# Fitting a nanobody to a DUF1799 protein

How does a binder grip a surface where greasy side chains lie beside charged ones? The target, a DUF1799 domain-containing protein from Oceanospirillum sediminis, offers leucine, isoleucine and aromatic rings among acidic and basic residues. A binder must cover the oily parts without stranding charges away from water.

Target sequence: MDVLPENWLALQIFLQCQTQWRVIAGMGGAFYQGLDYPSVDVVIRLQAPKKKRRKTFQAVQLIEQGALSRINEKN

Starting nanobody: QVQLVESGGGLVQAGGSLRLSCAASGYTSSIILMGWFRQAPGKEREGVAAMVLAKDAPLYADSVKGRFTISRDKGKNTVYLQMDSLKPEDTATYYCAALTVENLGSGRLQWGQGTQVTVSS

Predicted complex (target, then binder):
């Protein structure tokens, strides 16, 4: 994993949570629902200053939404 | 896989403006986020601005908010950084970076070669 600058903490946290996706599997393939937020909260509490946690979580959710669009996109 | 080419750097006086471009090529449909990092001599690389492409949504570092604007050209997979009210402390090499679906597991970004921005006082 690349060493990311401190001011991009949300991207770093997002990348650290890539094992925490909730996935529904079915006959049509896998559908990604989103990250497990209790797991994301643990990482945020360990790494983000208390006063920046809300902003950090919101940025993680924005990146998550962008990632979901690409992951679930089919040809 | 994804290649990034920056342009638009140069020398400008304090208070001036520059517009950086980053063109992505290759497997561009997998790009989640494109953005700008910068590194001044003797300092660590820092994030400047990024665009979450599917949401058309920007993220900014506090130090540049209100002065810099990130935007995109949907037809060309190109992002732009409009830099206004430039200060000598904005002097750095500016790097374009991209996060792709394929690199989520490794956490590695794709990087451009960088473009120099120099702001004289």

All structures and outcomes here are computed, not measured. Numbering runs sequentially along each chain, not by an antibody scheme. Substitutions always belong to the binder, and each mutant is built from and compared with the incumbent, the best design so far.

## I32V, L99P, L104Y and S106T

Problem: Would this mutant bind more weakly than the starting design, or more strongly?

Solution: Far more weakly, the prediction says. In the incumbent, CDR1's I32 rests on target A67 and R70. In CDR3, L99 meets target L15, L104 meets target F14, Q18 and I71, and S106 pairs backbones with target M1. The mutant has no reliable pose, so its contacts cannot identify a culprit.

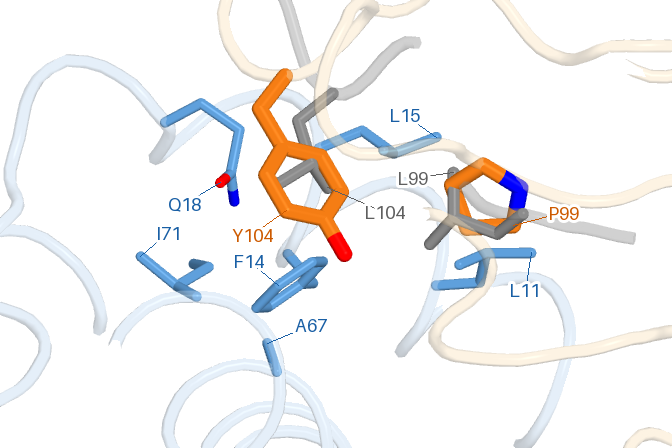
L104Y and L99P near target F14, L15, Q18 and I71, with old side chains gray, new ones orange and target residues blue. Only one of the repeated predictions is pictured each time, with dashes for its possible hydrogen bonds; some don't hold up in repeat predictions, and the text doesn't count them.

## V52R, K55M, S106Y and L109Y

Problem: Do these substitutions compromise predicted binding?

Solution: Yes, severely. In CDR2, V52 originally lies against target L62 and I63, and K55 against target L62 and Q65. S106 and L109 make backbone hydrogen bonds at the target's N-terminus. Arginine may suit that greasy CDR2 site poorly, but with no trustworthy pose this is conjecture.

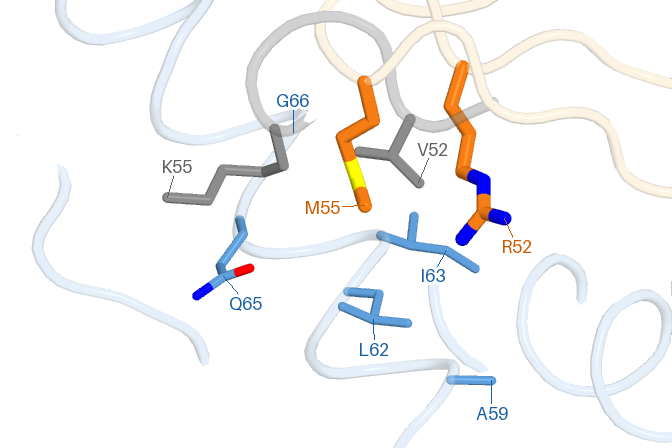
K55M and V52R beside target L62, I63 and Q65.

## S29W, L33T, L104P and S106A

Problem: After these changes, is the binder expected to bind more or less avidly?

Solution: Much less avidly, it seems. The pose moves. CDR1's W29 gains contact with target R70 and K74, but T33 nearly lets go of target I63. P104 gives up target F14 and Q18 for Y32, and A106 loses the backbone pairing. Binder D62 also approaches target E6, a like charge. Several losses coincide, so none can be singled out.

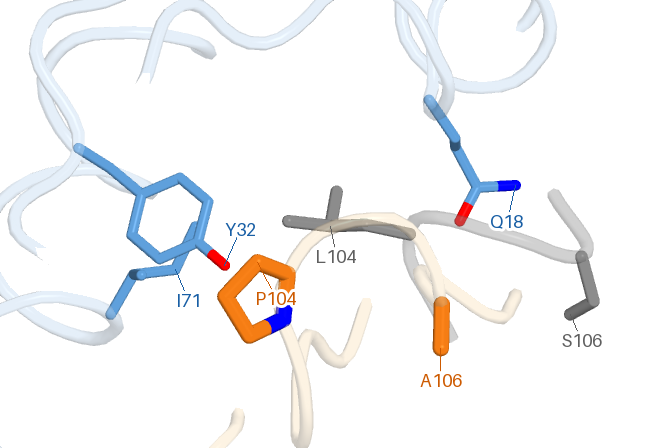
L104P and S106A with target Q18, Y32 and I71, the old binder overlaid on the new pose.

## I32D

Problem: Suppose I32D is introduced. What happens to predicted binding?

Solution: It probably weakens greatly. Isoleucine lies against target A67 and R70. Aspartate sits on target G66 and A67 and hydrogen-bonds to the latter's backbone, but forms no salt bridge with R70. Framework contacts with target P5, N7 and W8 also disappear. One hydrogen bond likely cannot repay the cost of pressing a charge against this nonpolar stretch of helix.

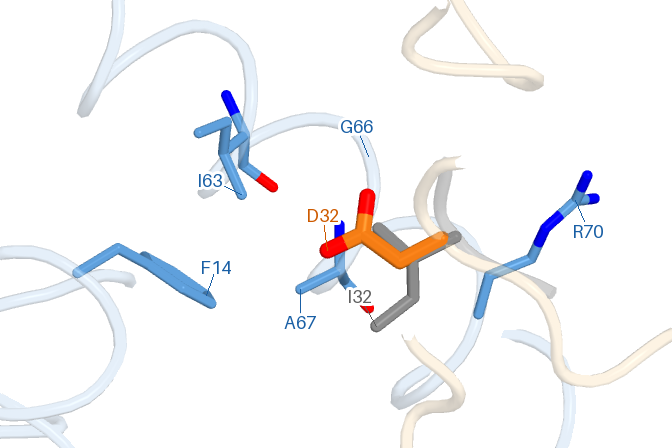
I32D beside target G66, A67 and R70.

## S29F, L33P, A54F and S106A

Problem: Judge this mutant: does predicted binding drop?

Solution: Yes, steeply. S29 and CDR2's A54 originally only graze the helix carrying target R70, while L33 contacts target I63 and S106 bonds to target M1. Proline could distort CDR1 and the rings could crowd the helix, but no dependable pose emerges to check either idea.

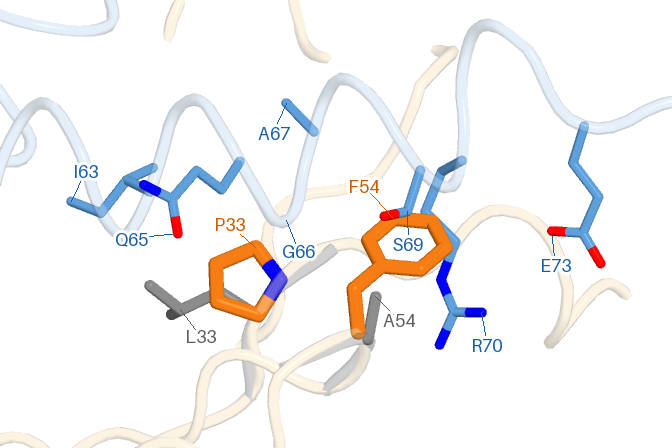
A54F and L33P, overlaid on the earlier design's pose, near target I63, G66, S69 and R70.

## S29P, A54P, L104Q and S106V

Problem: Would this mutant bind more weakly than the incumbent, or more strongly?

Solution: Much more weakly, by prediction. In a shifted pose, P29 gains a backbone hydrogen bond to target R70 while I31 loses one, and P54 stays peripheral. V106 takes over target F14 and Q18, but Q104 only brushes the target. Losing leucine's nonpolar contact plausibly contributes, though it is not tested alone.

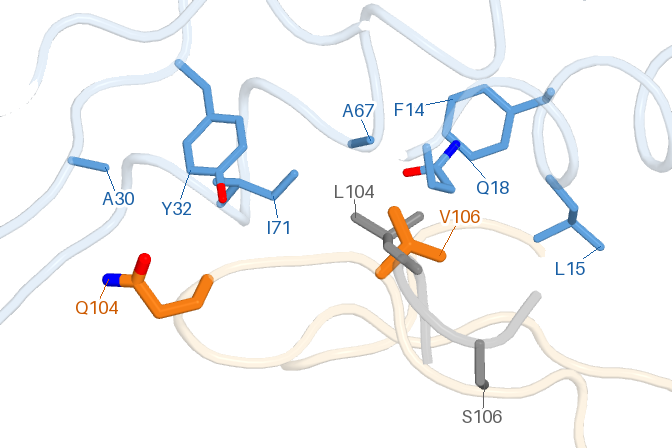
L104Q and S106V among target F14, Q18, Y32 and I71, the old binder overlaid on the new pose.

## A50V

Problem: Does A50V compromise predicted binding?

Solution: No, it is an improvement. Both alanine and valine at this CDR2 position touch target W8, and valine's two extra carbons may fit more snugly against the indole ring. That is an inference, since no new partner appears, and backbone hydrogen bonds from G47 to target W8 and L109 to target D2 are lost. A50V is carried forward in the new incumbent.

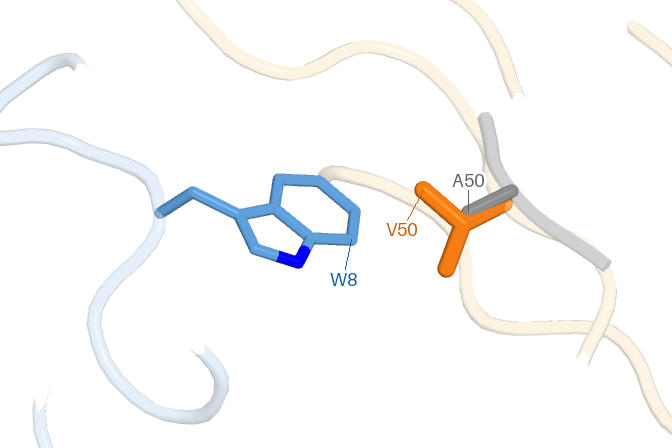
A50V against target W8.

## L104M

Problem: After L104M, is the binder expected to bind more or less avidly?

Solution: Apparently neither. Methionine keeps leucine's contacts with target F14, Q18 and I71 and also reaches target W21, while binder Y27 parts from target K74. A flexible hydrophobic chain of similar size seems an adequate replacement. With no clear gain, leucine stays.

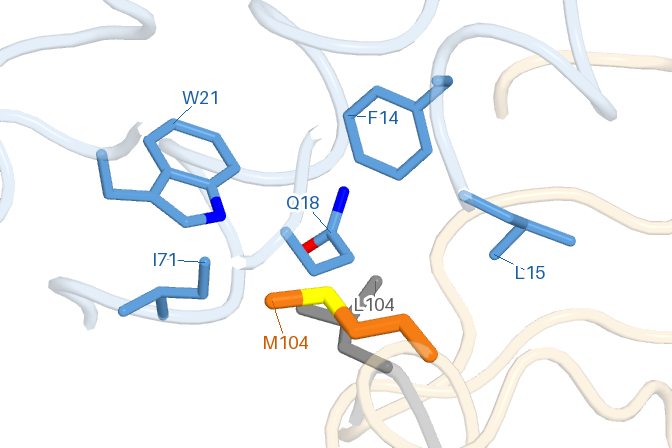
L104M among target F14, Q18, W21 and I71.

## L53W

Problem: Suppose L53W is introduced. What happens to predicted binding?

Solution: It probably weakens. Leucine at this CDR2 position only skims target R70, and tryptophan does the same. The larger ring finds no new partner, and the contacts do not explain the decline. The incumbent stands.

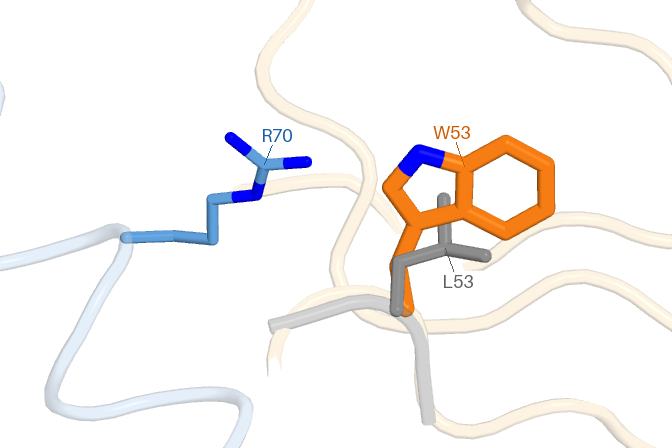
L53W near target R70.

## S29N

Problem: Judge the S29N mutant: does predicted binding drop?

Solution: No, it holds about steady. Serine and asparagine are both small and polar, and both hardly reach target R70, which may be why the exchange matters little. Binder Y27 again leaves target K74 without evident cost. Serine is retained.

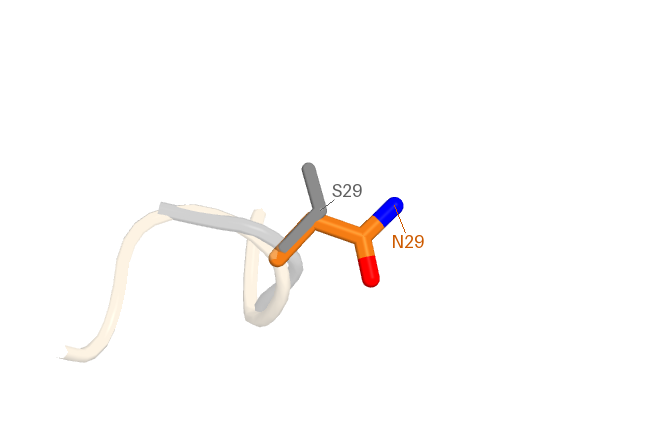
S29N, with no target residue close enough to be drawn.

## S30V

Problem: Would the S30V mutant bind more weakly than the incumbent, or more strongly?

Solution: More weakly, according to the model. CDR1's S30 just grazes target K74, whereas valine settles against target R70. Elsewhere, V101 loses target I71 and Y27 loses target K74. That last loss also occurs in two neutral mutants, so it is an unconvincing cause. The branched side chain may instead nudge neighboring loops out of place.

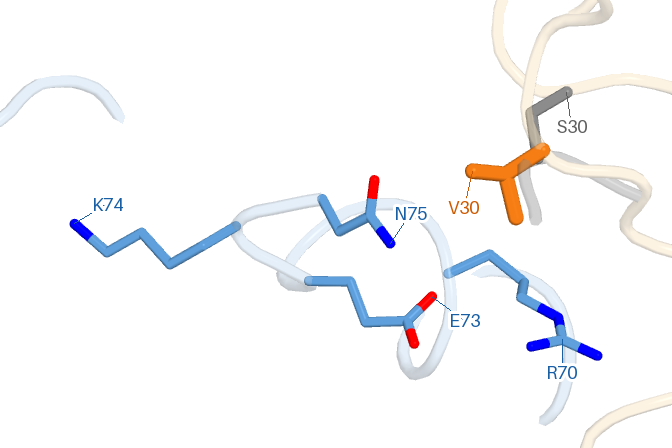
S30V near target R70 and K74.

## Y27D, L53Y, K55Y and V101A

Problem: Do these substitutions compromise predicted binding?

Solution: No, they improve it, and the pose shifts. CDR1's D27 replaces tyrosine's hydrogen bond and packing at target K74 with a salt bridge. Y53 lies against target R70, which leucine only skimmed. Where lysine met target L62 and Q65, Y55 spans target D2, L4, L62 and G66 and hydrogen-bonds to L62's backbone. CDR3's A101 surrenders valine's hold on target R70 and I71.

In the new arrangement, L33 moves from target I63 to F14, and V50 adds target L11. Charge pairing and broader aromatic contact plausibly help, but the credit cannot be divided. All four substitutions join A50V in the new incumbent.

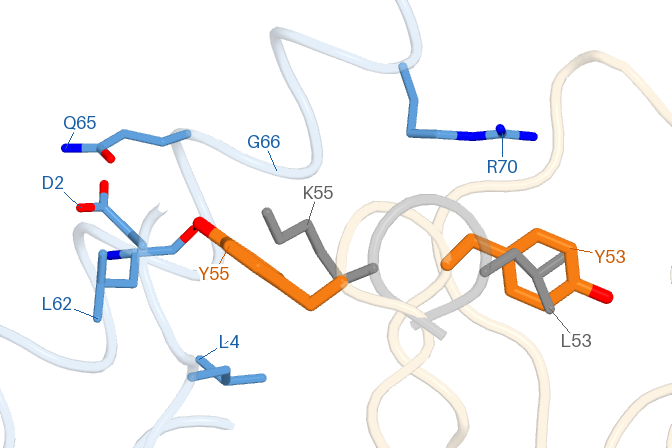
K55Y and L53Y with target D2, L4, L62, G66 and R70, the old binder overlaid on the new pose.

## S29V, I32V, P58G and L104N

Problem: After these changes, is the binder expected to bind more or less avidly?

Solution: Far less avidly, it seems. V29 keeps the backbone bond to target R70, and CDR2 position 58 has no stable contact either way. V32 retains target A67 but loses I71. N104 preserves a backbone bond to target Y32 but loses leucine's packing on target W21, Y32 and I71. Uncovering this hydrophobic patch is a likely contributor.

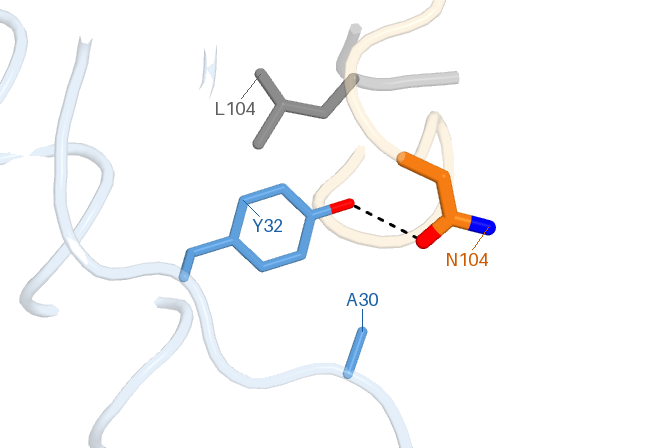
L104N near target A30 and Y32, the old binder overlaid on the new pose.

## S30G, V50L, L99W and L104F

Problem: Suppose these substitutions are introduced. What happens to predicted binding?

Solution: It probably weakens sharply. G30 remains marginal. W99 extends from target F14 to L15, Q18 and A67, and F104 keeps leucine's packing partners but loses the backbone bond to target Y32. L50 loses valine's contacts with target W8 and L11, while A57 and L59 leave target L4. The added bulk may prevent close seating, though no substitution is isolated.

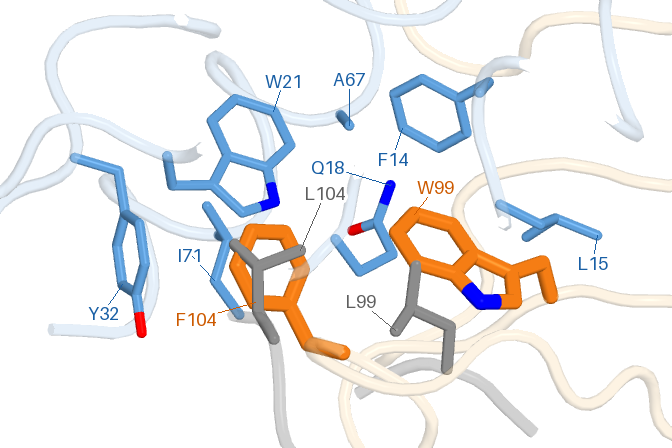
L104F and L99W among target F14, L15, W21, Y32 and I71.

## D27A, L33I, Y53N and Y55F

Problem: Judge this mutant: does predicted binding drop?

Solution: Yes, a long way. I33 still meets target F14, but A27 forfeits the salt bridge to target K74, and N53 scarcely reaches target R70. F55, lacking tyrosine's hydroxyl, loses the bond to target L62's backbone and trades target D2, L4 and G66 for N7 and I63. Any of these losses could matter.

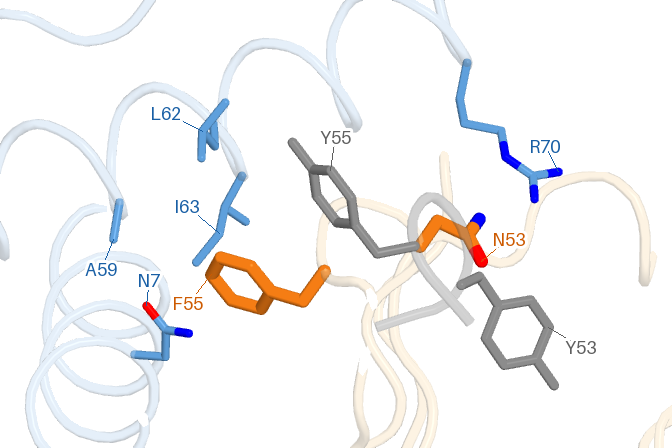
Y55F and Y53N near target N7, L62, I63 and R70, the old binder overlaid on the new pose.

## D27Y, Y55R, A101V and E102D

Problem: Would this mutant bind more weakly than the incumbent, or more strongly?

Solution: Far more weakly, the model suggests. The pose shifts, and both salt bridges to target K74 vanish: Y27 is uncharged, and CDR3's D102 is shorter than glutamate. R55 hydrogen-bonds to target Q65 but abandons target D2, L4 and G66. V101 gains contact with target A67 and I71, apparently too little to compensate. The incumbent stands.

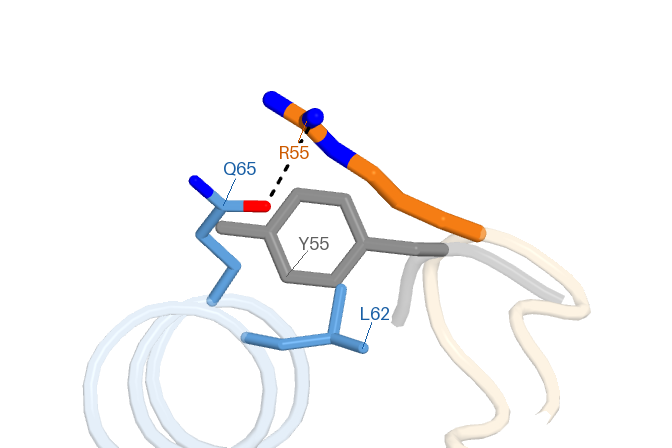
Y55R beside target L62 and Q65, the old binder overlaid on the new pose.

## What the predictions favor

The best design carries Y27D, A50V, L53Y, K55Y and V101A. It has a confidently modelled interface and is predicted to bind better than the start.

Final sequence: QVQLVESGGGLVQAGGSLRLSCAASGDTSSIILMGWFRQAPGKEREGVAVMVYAYDAPLYADSVKGRFTISRDKGKNTVYLQMDSLKPEDTATYYCAALTAENLGSGRLQWGQGTQVTVSS

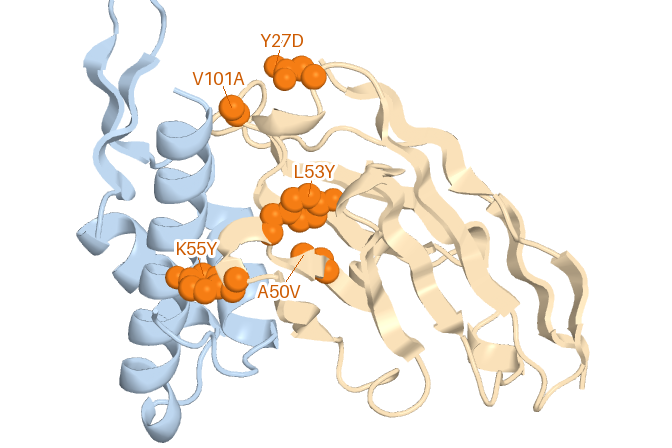
The final complex, target pale blue and binder pale orange, with side chains that differ from the start as orange spheres.

The predictions favor medium-sized hydrophobic side chains at the center: binder V50 on target W8 and L11, I32 on target A67 and I71, and L104 on target W21, Y32 and I71. Methionine at 104 is tolerated in the earlier pose. Binder L33 and L99 cover target F14, and L59 covers target L4, W8 and L11.

Around this center, the favored design places acidic D27 and E102 against target K74, and framework K65 against target E6. Y53 lies on target R70, while Y55 supplies a ring and a hydrogen bond at target L62. Support for these residues comes only from combined changes or modelled contacts.

Single substitutions argue against aspartate at binder position 32, tryptophan at 53 and valine at 30. Combined changes suggest, less firmly, avoiding polar residues at 104, extra bulk at 50 and 99, and the loss of the acids facing target K74.